Reshaping a nanobody against a Chloroflexota ester cyclase

The surface this nanobody covers on the ester cyclase from a Chloroflexota bacterium is a largely hydrophobic patch, bordered by a loop with exposed backbone and by a polar, charged helix. Every structure and binding outcome described here is computed, and none is measured.

Target sequence: MISKEAMHRVILEHVQAENDNARERVLATYSRHSPVFDDVPSGARYTGGDEIVNNYRHLWDGFPALKREITRWTFGDDSVVIELTLSGKHVGMNRGVPASGRQLELRVIAHFQFDDEGRIQQETAYYDALTFTRQLGIARDTAPTARH

Starting nanobody: QVQLQESGGGLVQAGGSLRLSCAASGGTSSIYAMAWFRQAPGKAREFAAGIDWSDGNTDYEDSVKGRFTISRDNAKNTMYLQMNSLKPEDTAVYYCAALALDDDDYGDDNLFYNYWGKGTQVTVSS

Backbone model:
């Protein structure tokens, strides 16, 4: 059984590698056996190291200075949930979408399940899709209450 | 509202070629980007190729780069996907998607792209 200290160490490295745009270090925190990244609000699900790395390439192409800051930890027996702030400026193309020049500031909950070797078997991300689309100018801020 | 209609899907042997078309209508002056996504059996829908609608710059998944070519004809509001050197793993329903400024629509399977076609089947036999 993986210890809470070991899980904590892996997630810290995972997030630091993401903040360093360090493709190989990020991949090394994932399971060797069909790891999964499930981006729930977008409906995208990436299976295997190649798909996961390719998604990071698109992400970093669009947001080269993307940063994550962990704000809360919850530990299970073989799982971790973190709350984090994801921030960065949209300054490059992402999957054909031109740079908006807008600032993303998004609160995310990520659930991590570990395999028997102490690596991430699955990461599942949850966040508010409407906040994402409004910040990047894809959906206008036309909420019914016009309190802005 | 932007409406998207795919065509050109079908059955093709491995190593063959196929060209998909996506015609856009309704509100097309607000289109920023268009893309092809695909969904293989038992898999989530995934990005294949995209194009900036203003300057024609393109982006590709690594798995299709060099084999697929996305292009556009702005006069016809039509996007194309030329698919060469097809492999059995390219078998999927291919969806046209558009990013257009619209207050009435929220993201779907990809948070950027807010308009989607019904899809066209591509089957690559071995």

Numbering runs sequentially along each chain, not by an antibody scheme. At the start, the binder's CDR3 sets Phe112 into the patch around target Val97, Phe132 and Ile138. CDR2 lies along the target's Met93 to Pro98 loop, and the framework meets target Asn54, Arg57 and His58 on the helix. Each round makes its swaps in the running best nanobody.

1. Asp109Trp and Phe112Tyr both alter CDR3. Asp109 only grazes target Ser42 and Gly43, while Phe112 rests against target His90, Asn94, Val97, Phe132, Leu136 and Ile138. The pair is predicted to bind better and becomes the running best. Trp109 reaches target Thr133, and Tyr112 hydrogen-bonds to Asn94 but leaves His90 and Leu136. Either the larger indole surface or the new bond could explain the gain.

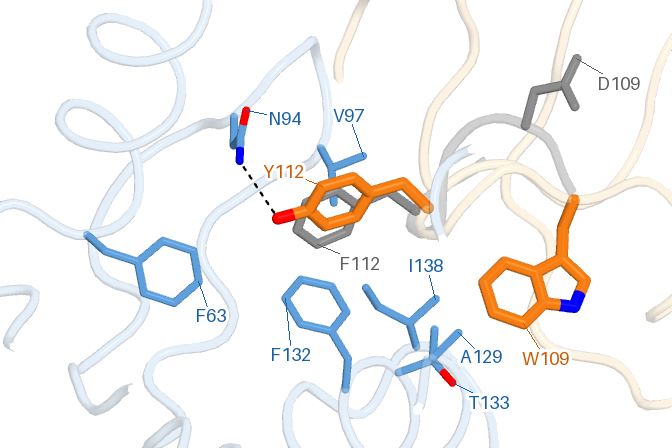
Phe112Tyr and Asp109Trp near target Asn94, Phe132 and Thr133, with old side chains gray, new ones orange and target residues blue. These views use one predicted model apiece and draw its polar contacts as dashes; the text counts only contacts that most of the models share.

2. Ile51Val trims a CDR2 residue that brushes target Gly96, and Tyr112Arg replaces the ring lying against target Asn94, Val97, Phe132 and Ile138. This variant ranks far lower and is dropped. No reliable complex emerges, so there are no new contacts to inspect, but burying a charge in the hydrophobic patch is the likelier problem.

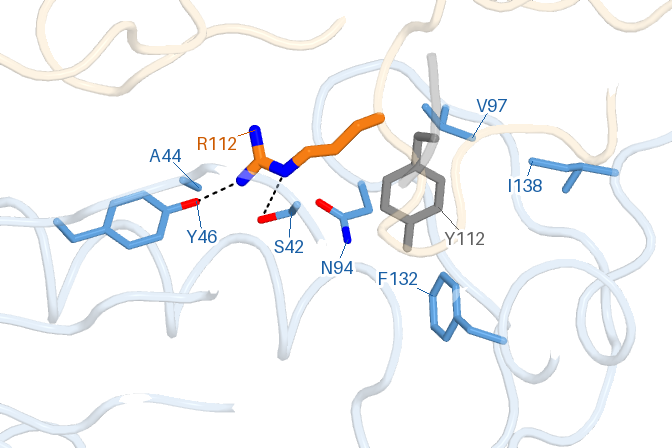
Tyr112Arg with target Asn94, Val97, Phe132 and Ile138.

3. Asn110Leu comes with Tyr113Asn, both in CDR3. Asn110 has only glancing contact with target Ser42, whereas Tyr113 hydrogen-bonds to the backbone of target Arg95 and leans on Val97. Binding is predicted to be much weaker, and neither swap is kept. The binder's placement is uncertain. Asparagine is probably too short to reproduce the tyrosine's bond and packing together.

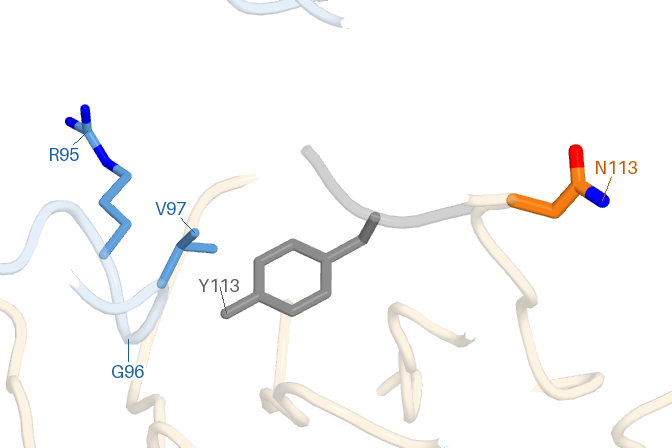
Tyr113Asn beside target Arg95, Gly96 and Val97.

4. Asp59Ser and Asp104Gly each remove a negative charge. In CDR2, Asp59 hydrogen-bonds to target His58 and the backbone of Arg95 and Gly96, and lies against Met93 and Arg95. In CDR3, Asp104 forms a salt bridge with target Arg147. The variant badly underperforms in silico, leaving the running best unchanged. It has no dependable binding mode, perhaps because serine cannot sustain the aspartate's network, though losing the salt bridge may also matter.

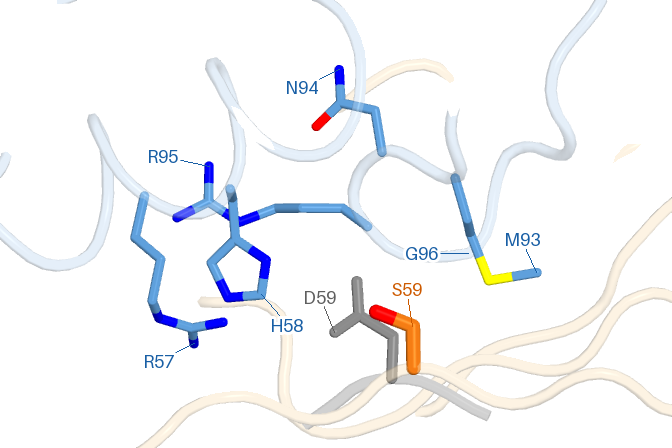
Asp59Ser among target His58, Met93, Arg95 and Gly96.

5. Asp59Trp puts a bulky ring at that same junction of target helix and loop, while Asn110Thr changes the residue skimming target Ser42. The combination is computed to be strongly unfavorable and is discarded. It yields no trustworthy arrangement either. Tryptophan cannot accept hydrogen bonds as a carboxylate does, a shortfall that extra bulk would be unlikely to repair.

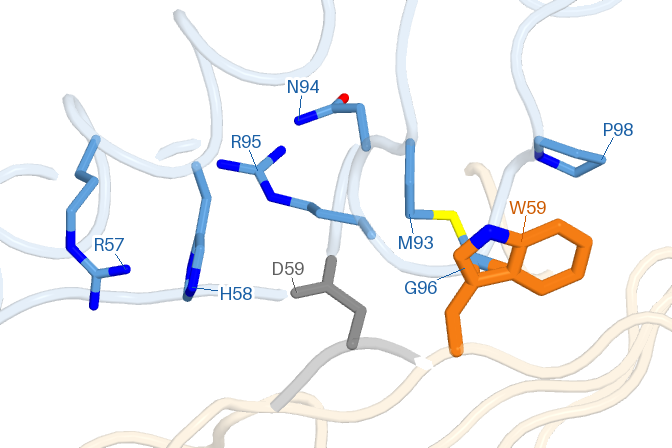
Asp59Trp with target Arg57, His58, Met93 and Arg95.

6. Leu101Tyr and Asn110Phe add aromatic rings to CDR3, where Leu101 contacts target Ile138 and Asn110 hardly reaches target Ser42. This design outperforms the running best in silico and takes its place. Tyr101 lies on target Gly137, Phe110 covers target Gly43 and Ala44, and binder Trp109 gains target Pro41 and Ser42. Small target residues leave room for flat rings, and the added packing plausibly outweighs the hydrogen bonds lost along the polar helix.

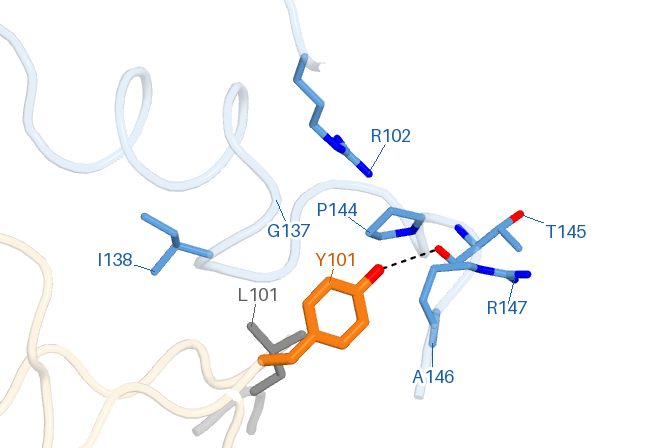
Leu101Tyr near target Gly137 and Ile138.

7. Tyr32Trp enlarges a CDR1 residue resting on target Pro98. Leu111Val shortens a CDR3 residue that touches target Ala44 and bonds backbone to backbone with Ser42. The result is predicted to bind worse and is set aside. Trp32 now meets target Ile138, while Val111 keeps the backbone bond and contacts target Arg95. The cost may be indirect, since binder Trp109 loses target Pro41 and binder Tyr112 loses target Ile138.

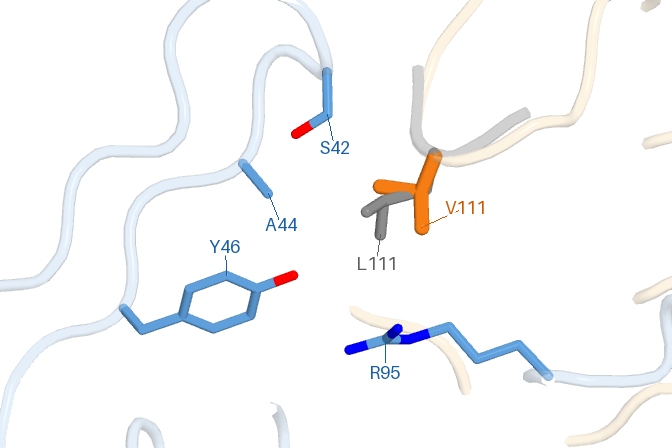
Leu111Val with target Ser42, Ala44, Tyr46 and Arg95.

8. Asp59Tyr is paired with Asp104Gln. Asp59 still bonds to the backbone of target Arg95 and Gly96, while Asp104 now only skirts target Arg140. The variant is predicted to bind far more weakly and is not carried forward. Its position on the target is unresolved. Serine, tryptophan and tyrosine at binder position 59 all accompany steep drops, which suggests a need for the carboxylate, although none is tested alone.

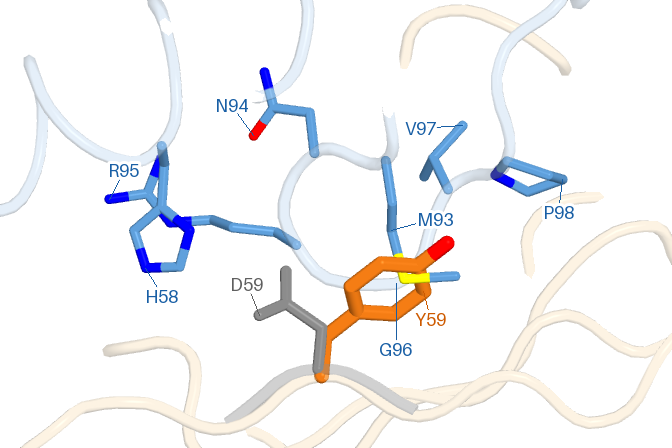
Asp59Tyr beside target His58, Met93, Arg95 and Gly96.

9. Ile51Lys changes the CDR2 residue just touching target Gly96, and Asp102Pro changes a CDR3 residue lying against target Arg140. Together they rank much lower, so the running best stands. Lys51 still grazes Gly96, Pro102 scarcely reaches Arg140, and binder Trp109 comes off target Pro41 and Ser42. These modest changes do not fully explain the drop. Position 51 usually points into a nanobody's core, where lysine would be costly, and proline may distort CDR3.

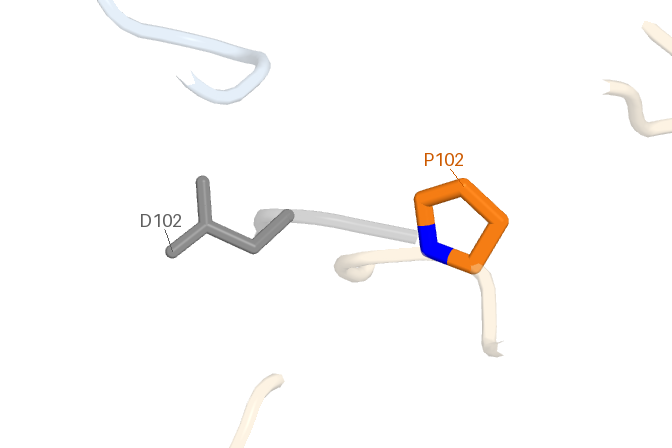
Asp102Pro in the binder, with no target residue near enough to be drawn.

10. Tyr32Glu replaces the ring on target Pro98, and Tyr112Phe removes the hydroxyl from the residue bonded to target Asn94. The pair is predicted to bind more tightly, and both swaps join the running best. Glu32 makes little contact with Pro98. Phe112 gives up the hydrogen bond and target Phe132 but gains Phe63, His90 and Leu136, suggesting that the plain ring seats better. CDR2 adjusts too: binder Asp52 forms a backbone bond with target Gly96, and binder Asp59 trades its bonds to the loop for a salt bridge with target Arg57 and a hydrogen bond to His58. Either swap could be responsible.

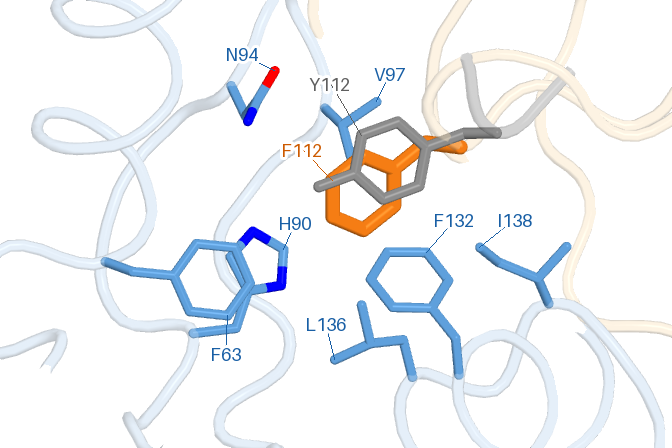
Tyr112Phe among target Phe63, His90, Asn94, Val97 and Leu136.

11. Tyr101Val removes the ring over target Gly137, while Phe112Tyr returns a hydroxyl to the pocket lined by target Phe63, His90 and Leu136. This is computed to be unfavorable, and the running best is retained. Val101 contacts target Ile138, and Tyr112 regains the bond to Asn94 but withdraws from those lining residues. With round 10, this hints that packing is worth more here than the bond, and that round 1 may have gained despite its tyrosine. The partner swaps leave that unproven.

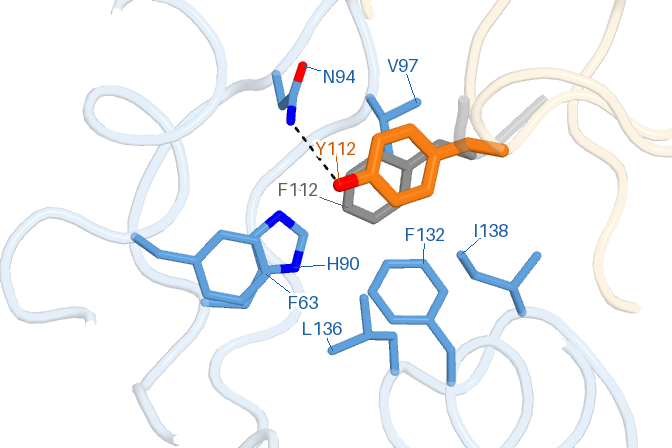
Phe112Tyr with target Phe63, His90, Asn94 and Phe132.

12. Tyr101Trp enlarges the ring on target Gly137, and Tyr113Pro replaces the residue that bonds to the backbone of target Arg95 and covers Val97. The design is predicted to bind far worse and is dropped. No convincing complex is found. Proline would remove the tyrosine's interactions and constrain the loop, and the parallel with round 3 makes position 113 the main suspect.

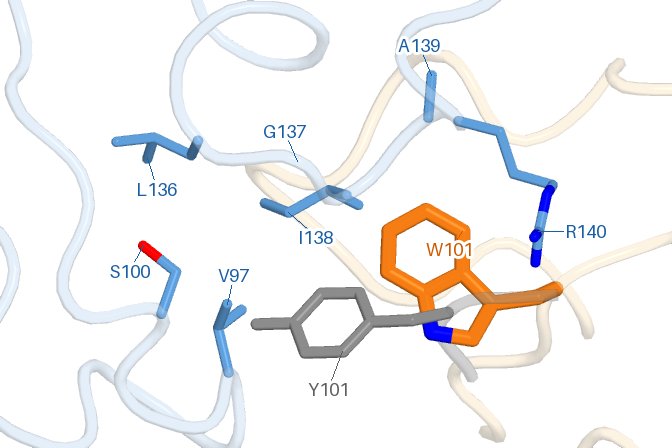
Tyr101Trp near target Leu136, Gly137 and Ile138.

13. Glu32Tyr restores the original CDR1 residue where glutamate brushes target Pro98. Gly50Tyr adds a side chain where CDR2 passes lightly over target Arg95 and Gly96. The variant ranks far below the running best and is not kept. It cannot be placed with any certainty. Since earlier designs accommodate Tyr32, crowding at binder position 50 is the more plausible cause.

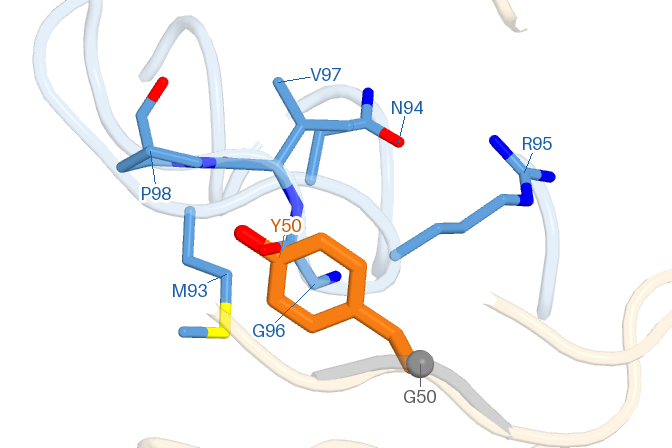
Gly50Tyr beside target Arg95, Gly96 and Val97.

14. Asp52Asn neutralizes the CDR2 residue that rests on target Pro98 and shares a backbone bond with Gly96. Phe112Ile replaces the ring that reaches target Phe63, His90 and Leu136. In silico the pair underperforms by a wide margin and is discarded. Asn52 only skims the loop, and Ile112 packs against just Phe132 and Ile138 of the target. Binder Ala33 and Trp109 also lose packing. Isoleucine probably underfills the pocket, although the looser CDR2 may contribute.

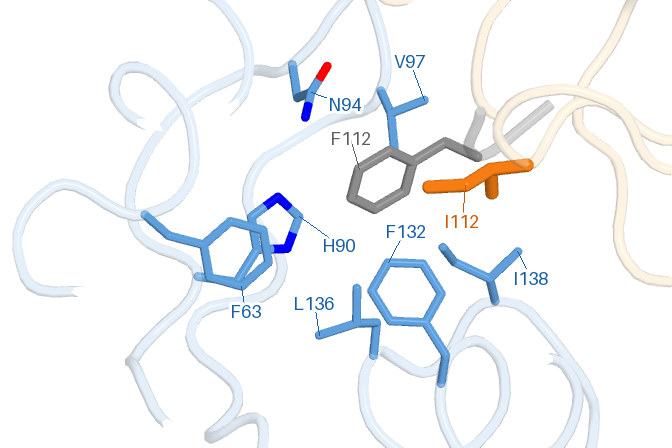
Phe112Ile with target Phe63, His90, Phe132 and Ile138.

15. Asp52Leu puts a hydrophobic side chain by target Gly96 and Pro98, and Phe112Ile again takes the ring out of the pocket. Predicted binding is much weaker, so the running best stays. The binder shifts on the target, with Leu52 keeping Pro98 but losing the backbone bond, and Ile112 contacting only target Val97 and Ile138. Hydrophobicity alone seems insufficient at position 112, though both isoleucine variants also lack Asp52.

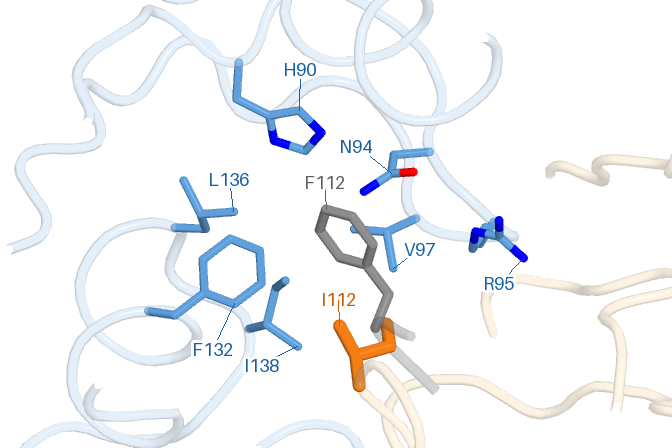
Phe112Ile near target His90, Val97, Leu136 and Ile138.

The best design overall comes from round 10. It carries Tyr32Glu, Leu101Tyr, Asp109Trp and Asn110Phe, with position 112 back to phenylalanine. It is predicted to bind far better than the start, and its interface is modelled with confidence.

Final nanobody: QVQLQESGGGLVQAGGSLRLSCAASGGTSSIEAMAWFRQAPGKAREFAAGIDWSDGNTDYEDSVKGRFTISRDNAKNTMYLQMNSLKPEDTAVYYCAALAYDDDDYGDWFLFYNYWGKGTQVTVSS

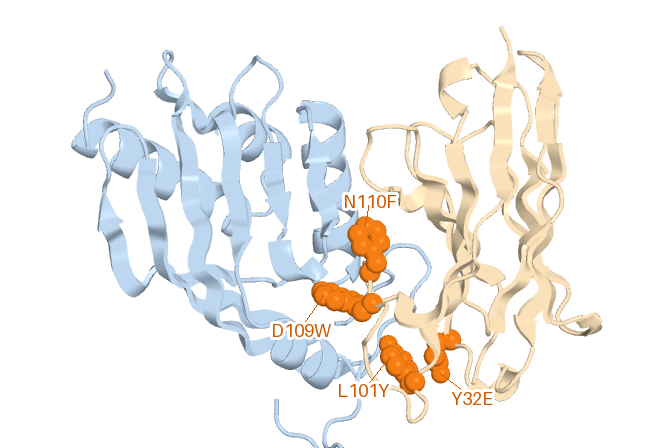
The final complex, with the target pale blue, the binder pale orange and the side chains that differ from the start as orange spheres.

Against this target, the predictions favor an aromatic CDR3 backed by a polar CDR2, though the paired swaps make each individual preference an inference. Binder Phe112 fills the pocket around target Phe63, His90, Val97 and Leu136, with tyrosine a tolerated alternative. Binder Tyr113 supplies both a ring for target Val97 and a hydrogen bond to the Arg95 backbone. Around the rim, broad rings appear to suit: binder Trp109 and Phe110 over target Pro41 to Ala44, and binder Tyr101 over target Gly137. In CDR2, the predictions favor Asp59 facing target Arg57 and His58, Asp52 beside the target loop, and a small Gly50 next to a hydrophobic Ile51. They disfavor designs with a charged or branched aliphatic residue at binder position 112, bulk at 50, lysine at 51, proline at 102 or 113, or the loss of Asp59 or Tyr113.